The target was the flagellar protein FliL from Vibrionaceae: MMKSTIFGFTLFLASFLATQYVAAADVPLSQPNYSYYTLTPDITTNYVTQGKKLGYLRLQIDLMVSDPSLIKQVEHHTPLIRDAIINIIGQQPEAKVKSLAGREEIRQACLAKVNELLITETRQKLVTELLFTKYLYQ

The starting binder was a nanobody, numbered here sequentially along its chain: QVQLVESGGGLVQAGGSLRLSCAASGFKLSEANLYWYRQAPGKEREWVAAIDWTGDKTEYADSVKGRFTISRDNAKNTVYLQMNSLKPEDTAVYYCYVQFRGLYWGQGTQVTVSA

All structures and outcomes below were computed, so each verdict rests on a predicted interface and none on a laboratory measurement.

## Mutant 1

N33Y/Y97H/G102V, applied to the starting nanobody, yielded a looser predicted binder. In the binder's CDR3, Y97 had hydrogen-bonded to target E104 and R107, whereas the shorter histidine only grazed R107. The binder's new Y33 kept the contact with target L100 and added target R103, while V102 hardly reached the target. The pose shifted and new hydrogen bonds formed elsewhere, but they may not have made up for those of Y97. The starting sequence remained the working design.

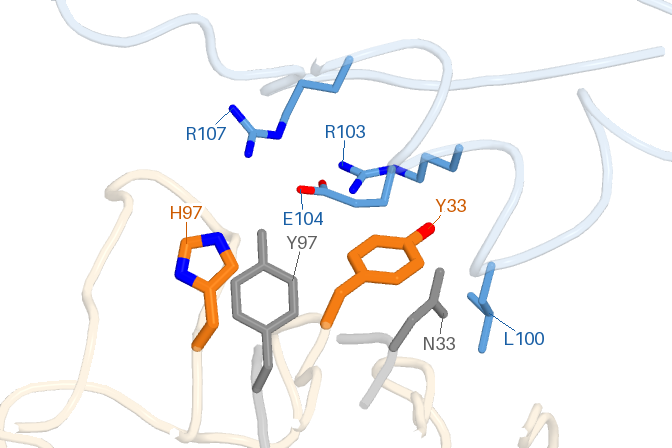
N33Y/Y97H beside target L100, R103, E104 and R107, with old side chains in gray, new ones in orange and target residues in blue. In every panel, a dashed line is a polar contact in that particular model; the text counts only contacts that most of the models share.

## Mutant 2

N33D/L34M/L103S pushed predicted binding upward. Binder L103 had rested against target R107, E129 and L131, and serine instead hydrogen-bonded to the two charged members of that group. Binder D33 still lay against target L100, and M34 had no steady contact. As the pose shifted, binder Q99 left target L131 and F132 for R107. A small hydroxyl plausibly suited this charged patch better than leucine, although its effect was not isolated. This mutant became the working design.

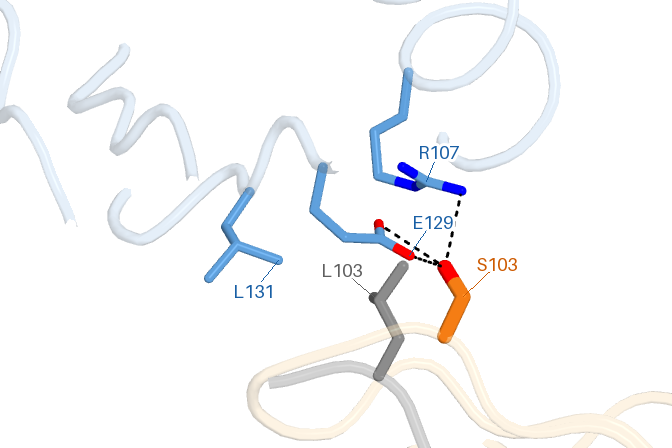
L103S beside target R107, E129 and L131.

## Mutant 3

Predicted binding after D33N/I51P/D52L was far worse than that of the working design. Binder D33 and D52 had both lain against target L100, which I51 only brushed. The mutant could not be placed reliably, leaving no new contacts to interpret. Asparagine at 33 had been tolerated at the start, so suspicion fell on CDR2, where proline removed a backbone hydrogen-bond donor and leucine removed a charge.

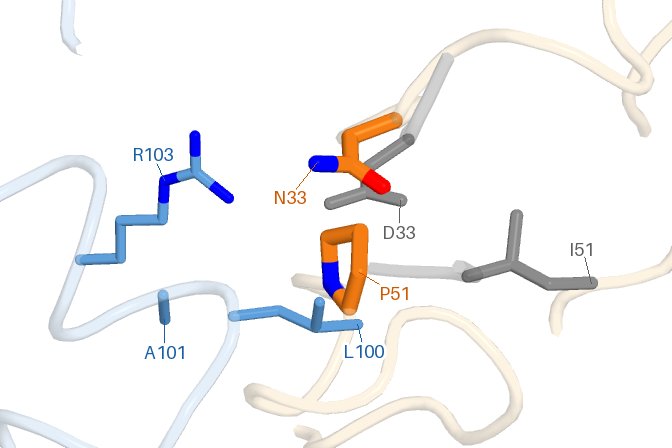
D33N/I51P laid onto the earlier design's pose, near target L100, A101 and R103.

## Mutant 4

The K57I/Y97Q/R101Y variant was predicted to bind far worse. Isoleucine lost the hydrogen bond from binder K57 to the backbone of target K98. Binder Q97 still bonded to target E104 but no longer to R107, and Y101 lost the bond that the R101 backbone had made to target Y36. In the shifted pose, binder Y35 and S103 also lost hydrogen bonds. A new one between binder Y37 and target Q108 apparently could not offset such widespread losses.

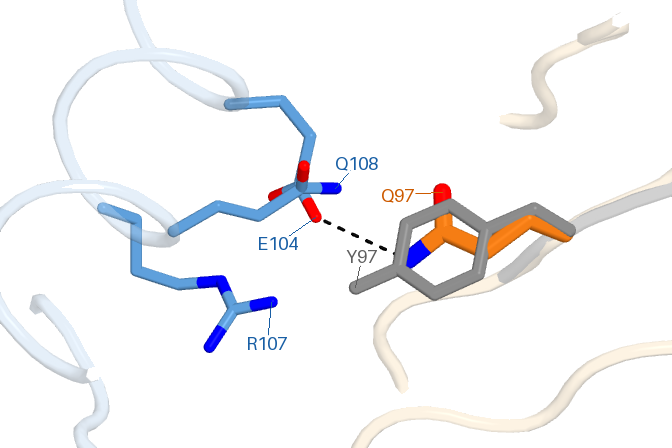
Y97Q near target E104, R107 and Q108, with the old binder laid onto the new pose.

## Mutant 5

The binder carrying D33Y/A50P/E59R fell far short of the working design in predicted binding, and no dependable pose emerged. All three original residues had touched target L100, and binder E59 had also hydrogen-bonded to the backbone of target L100 and A101. A carboxylate is well suited to accepting bonds from backbone NH groups, a job that arginine's side chain cannot do. That was one plausible cause, and distortion of CDR2 by proline was another.

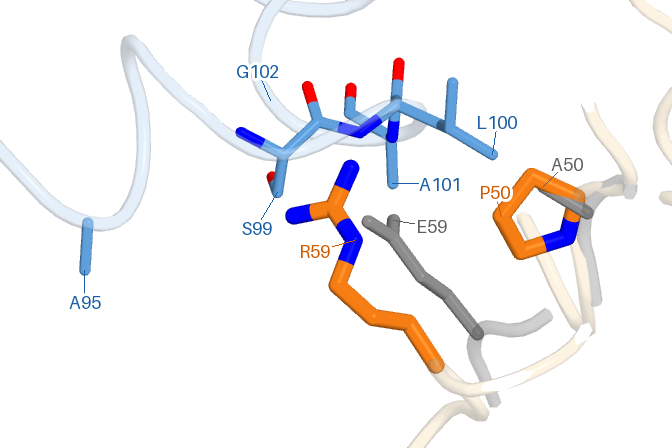
A50P/E59R laid onto the earlier design's pose, near target A95, S99, L100, A101 and G102.

## Mutant 6

D52H/K57R/Y97I was computed to be a strongly affinity-reducing change. Binder D52 and K57 had flanked target L100, while Y97 had bridged target E104 and R107. The mutant's placement was too uncertain to show what replaced those contacts. Arginine preserved lysine's charge, but histidine added bulk beside target L100 and isoleucine offered no hydroxyl, so two parts of the interface may have suffered at once.

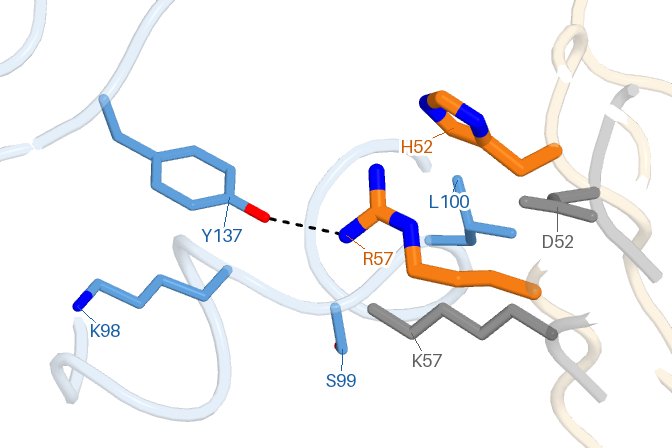
D52H/K57R near target K98, S99, L100 and Y137.

## Mutant 7

Y35R/I51N/R101Y yielded a much looser predicted binder, with no trustworthy pose. Binder Y35 had done two jobs, lying against target L100 and E104 while hydrogen-bonding to the L100 backbone. A flexible, charged arginine would be unlikely to reproduce that geometry. I51N may also have disturbed the nanobody's own packing, and R101Y altered a residue whose backbone had bonded to target Y36.

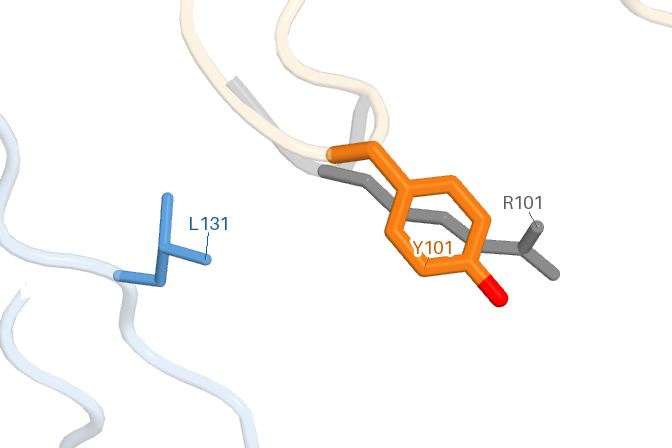
R101Y laid onto the earlier design's pose, near target L131.

## Mutant 8

D33E/Y35S/E59M drove modelled binding sharply downward. All three positions had contacted target L100, and the mutant found no convincing position on FliL. Serine retained a hydroxyl but lacked the ring that gave binder Y35 its reach. Methionine roughly matched the length of binder E59 but lacked its carboxylate. Keeping just one feature of each side chain was perhaps not enough to hold the target backbone.

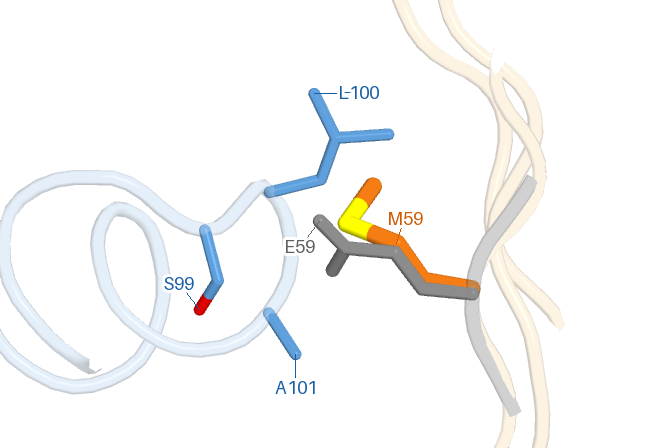
E59M laid onto the earlier design's pose, near target S99, L100 and A101.

## Mutant 9

Binding after D52L/E59L/Q99R was predicted to be far worse than that of the working design, and the pose was unresolved. Two leucines beside target L100 might seem a good hydrophobic match, but leucine could not make the hydrogen bonds that binder E59 had formed with the target backbone. Binder Q99 had rested on target R107, so arginine there may also have brought two positive charges together.

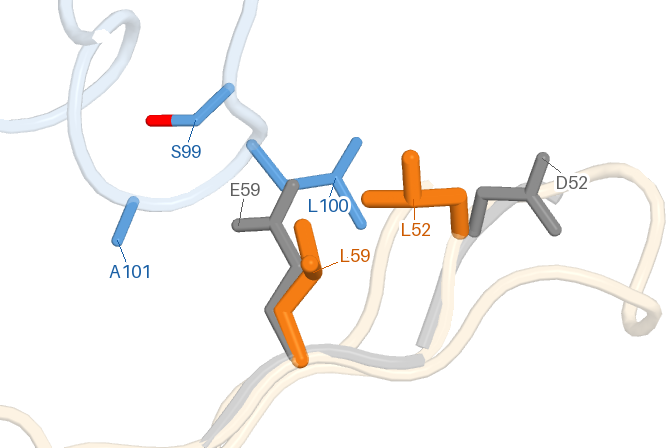
D52L/E59L laid onto the earlier design's pose, near target S99, L100 and A101.

## Mutant 10

The K57T/Q99V/S103L variant was expected to bind far worse. Binder T57 lost lysine's hydrogen bond to target K98, and V99 gave up target R107 for faint contacts with E104 and L131. In the shifted pose, binder L103 again lay against target R107, E129 and L131, without serine's hydrogen bonds. This agreed with mutant 2 in suggesting that leucine suited the patch poorly, though the other two mutations could have contributed.

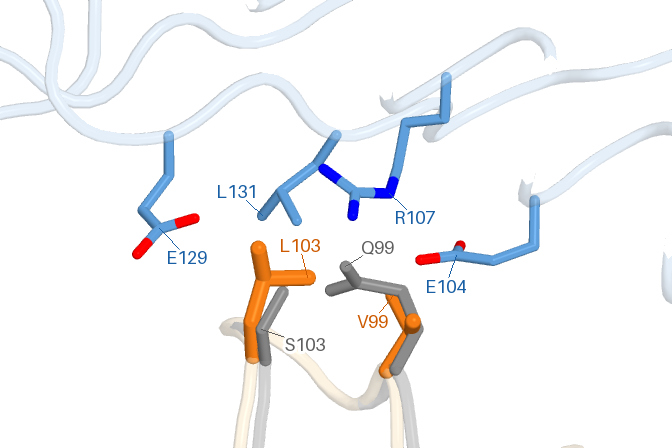
Q99V/S103L beside target E104, R107, E129 and L131.

## Mutant 11

With Y35N/D52T/G102K, the binder greatly underperformed the working design in the prediction. Binder G102 had only skimmed target E129 and L131. A lysine there might have paired with E129, but without a reliable pose this could not be judged. The likelier trouble lay around target L100, which had been held by both the aromatic Y35 and D52 of the binder.

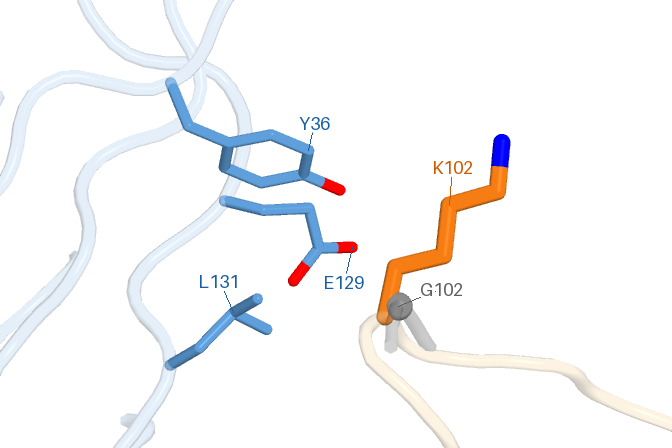
G102K laid onto the earlier design's pose, near target Y36, E129 and L131.

## Mutant 12

W53P/Q99L/G102R was an affinity-enhancing change in the modelled complex. Binder L99 kept glutamine's contact with target R107 and added E129 and L131. Binder R102 reached target M64, which glycine had not touched, while neither residue at binder position 53 made steady contact. The pose shifted, costing binder Y35 its packing against target L100. Broader CDR3 coverage of the target's strands may explain the gain, and all three mutations entered the working design.

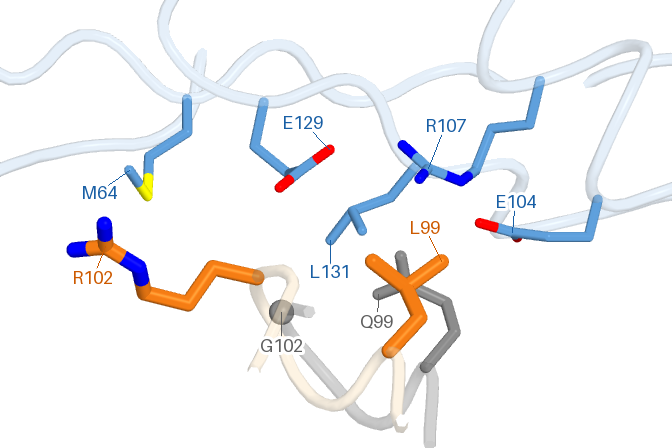
Q99L/G102R beside target M64, E104, R107, E129 and L131.

## Mutant 13

D33T/D52Y/Y97F, applied to the new working design, gave a far looser predicted binder that could not be confidently positioned. Phenylalanine kept the ring of binder Y97 but lacked the hydroxyl for bonding to target E104 and R107. That loss could not be blamed alone, because tyrosine at binder position 52 may have crowded target L100. Binder D33 had by now been making only a glancing contact with that leucine.

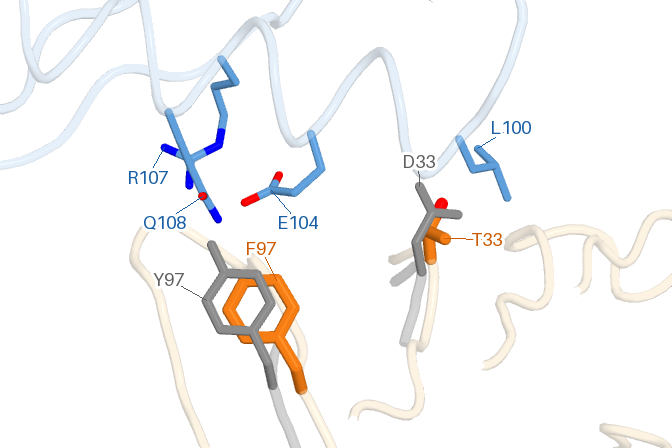
D33T/Y97F near target L100, E104, R107 and Q108.

## Mutant 14

D33N/I51M/L99V moved predicted binding upward. Binder N33 grazed target L100 and R103, and M51 stayed as marginal to L100 as isoleucine had been. Binder V99 kept target R107 but gave up E129 and L131, so the mutated residues' own contacts did not explain the gain. Elsewhere, binder Y35 recovered its packing against target L100, which suggested an indirect benefit. This mutant became the working design.

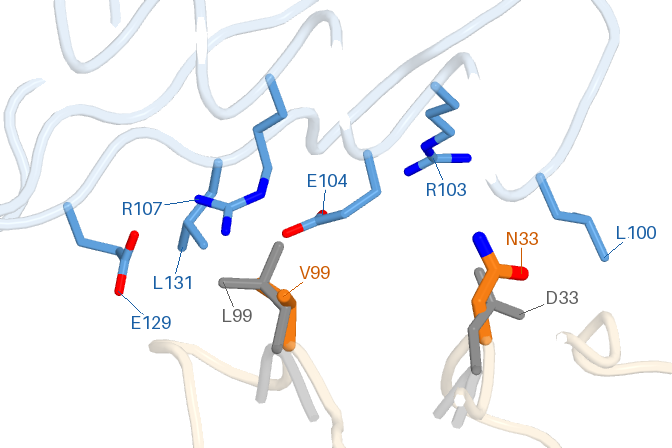
D33N/L99V beside target L100, R103, E104, R107, E129 and L131.

## Mutant 15

Computed binding after K57T/R102G/S103A was on par with that of the working design. Binder T57 lost the hydrogen bond to target K98, G102 lost arginine's packing against target M64 and E129, and A103 lost serine's hydrogen bonds to E129. The contacts did not explain why this cost so little. The result did suggest that these interactions were dispensable here, and that small size at binder position 103 might matter more than the hydroxyl. The mutations were not carried forward.

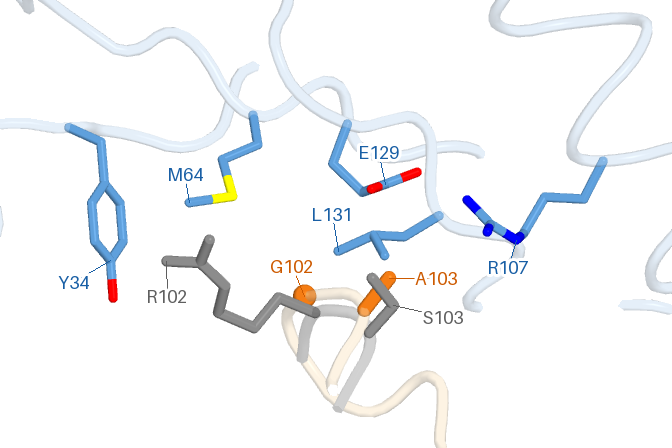
R102G/S103A beside target Y34, M64, R107, E129 and L131.

## Mutant 16

The T58K/V99L/S103R variant was predicted to bind worse. Binder R103 replaced serine's hydrogen bonds to target E129 with a salt bridge, but also came close to the positive charge of target R107. Binder L99 regained target E129 and L131, R102 picked up target Y34, and K58 made no steady contact. Repulsion or bulk at binder position 103 may have outweighed these additions, since a salt bridge has to be judged together with its neighbours.

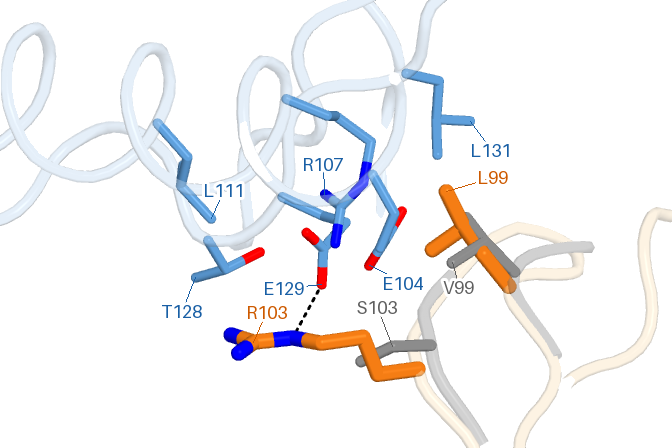
V99L/S103R beside target E104, R107, L111, T128, E129 and L131.

## Mutant 17

The binder carrying E59L/Y97N/S103N trailed the working design by a wide margin in predicted binding, and its pose was uncertain. Each original side chain had made hydrogen bonds: binder E59 to the backbone of target L100 and A101, Y97 to target E104 and R107, and S103 to target E129. Leucine had no polar group to offer, and asparagine was probably too short to stand in for tyrosine.

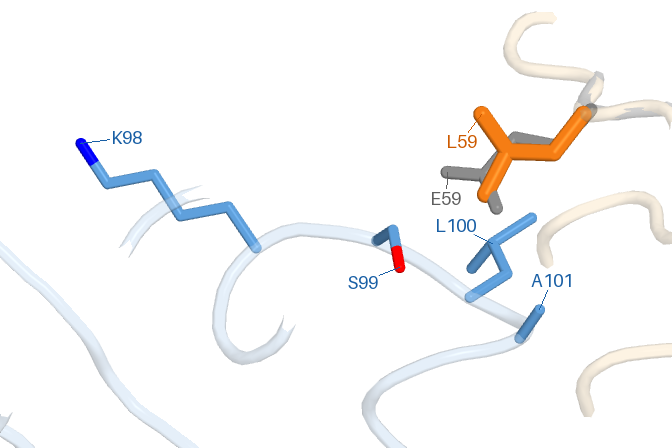
E59L laid onto the earlier design's pose, near target K98, S99, L100 and A101.

## Mutant 18

A50P/D52S/R102Q was a strongly affinity-reducing change in the prediction, leaving no credible pose. Binder A50 and D52 had sat against target L100, and R102 against target M64 and E129. Mutant 15 had lost that arginine without an overall penalty, so the two CDR2 mutations were the likelier cause, perhaps by reshaping the surface that received target L100.

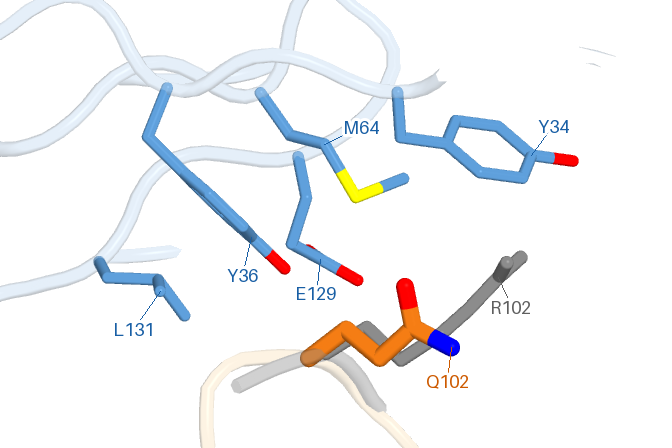
R102Q laid onto the earlier design's pose, near target Y34, Y36, M64, E129 and L131.

## What the predictions favored

The best design was mutant 14, which differed from the start by L34M/I51M/W53P/Q99V/G102R/L103S. It had a confidently modelled interface and was predicted to bind far better than the starting nanobody.

Its sequence was: QVQLVESGGGLVQAGGSLRLSCAASGFKLSEANMYWYRQAPGKEREWVAAMDPTGDKTEYADSVKGRFTISRDNAKNTVYLQMNSLKPEDTAVYYCYVVFRRSYWGQGTQVTVSA

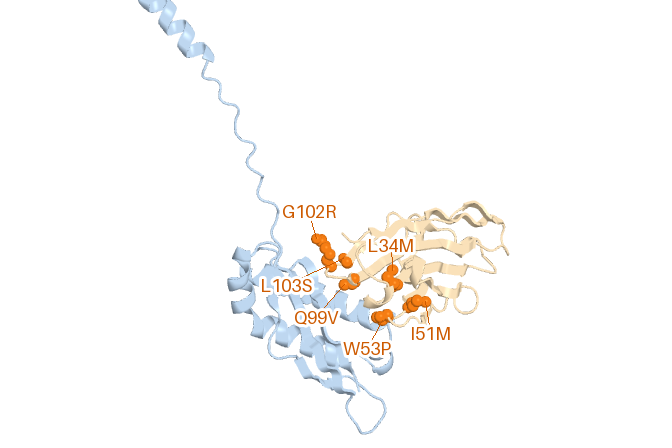
The whole final complex, with the target in pale blue, the binder in pale orange and side chains that differ from the start as orange spheres.

The predictions favored a binder that surrounded target L100 and satisfied the polar groups nearby. That meant tyrosine at binder position 35 and glutamate at 59 to hydrogen-bond to the target backbone, the compact A50 and D52 against the leucine, and W47 against target A101. Tyrosine at binder position 97 supplied the reach and hydroxyl to bridge target E104 and R107. Every mutant that replaced binder Y35, A50, D52, E59 or Y97 fared worse, although each carried other mutations too.

The rest of CDR3 allowed more choice. The predictions favored a small residue at binder position 103, with serine retained and alanine tolerated. Valine or leucine at 99 could lie against target R107, though each appeared in both gains and losses. Binder R102 and K57 made contacts that seemed optional. The changes to avoid, by inference from these combined mutations, were proline at binder position 50 or 51, replacement of D52, loss of the hydrogen-bonding geometry at 35, 59 or 97, and a bulky or positive side chain at 103 beside target R107.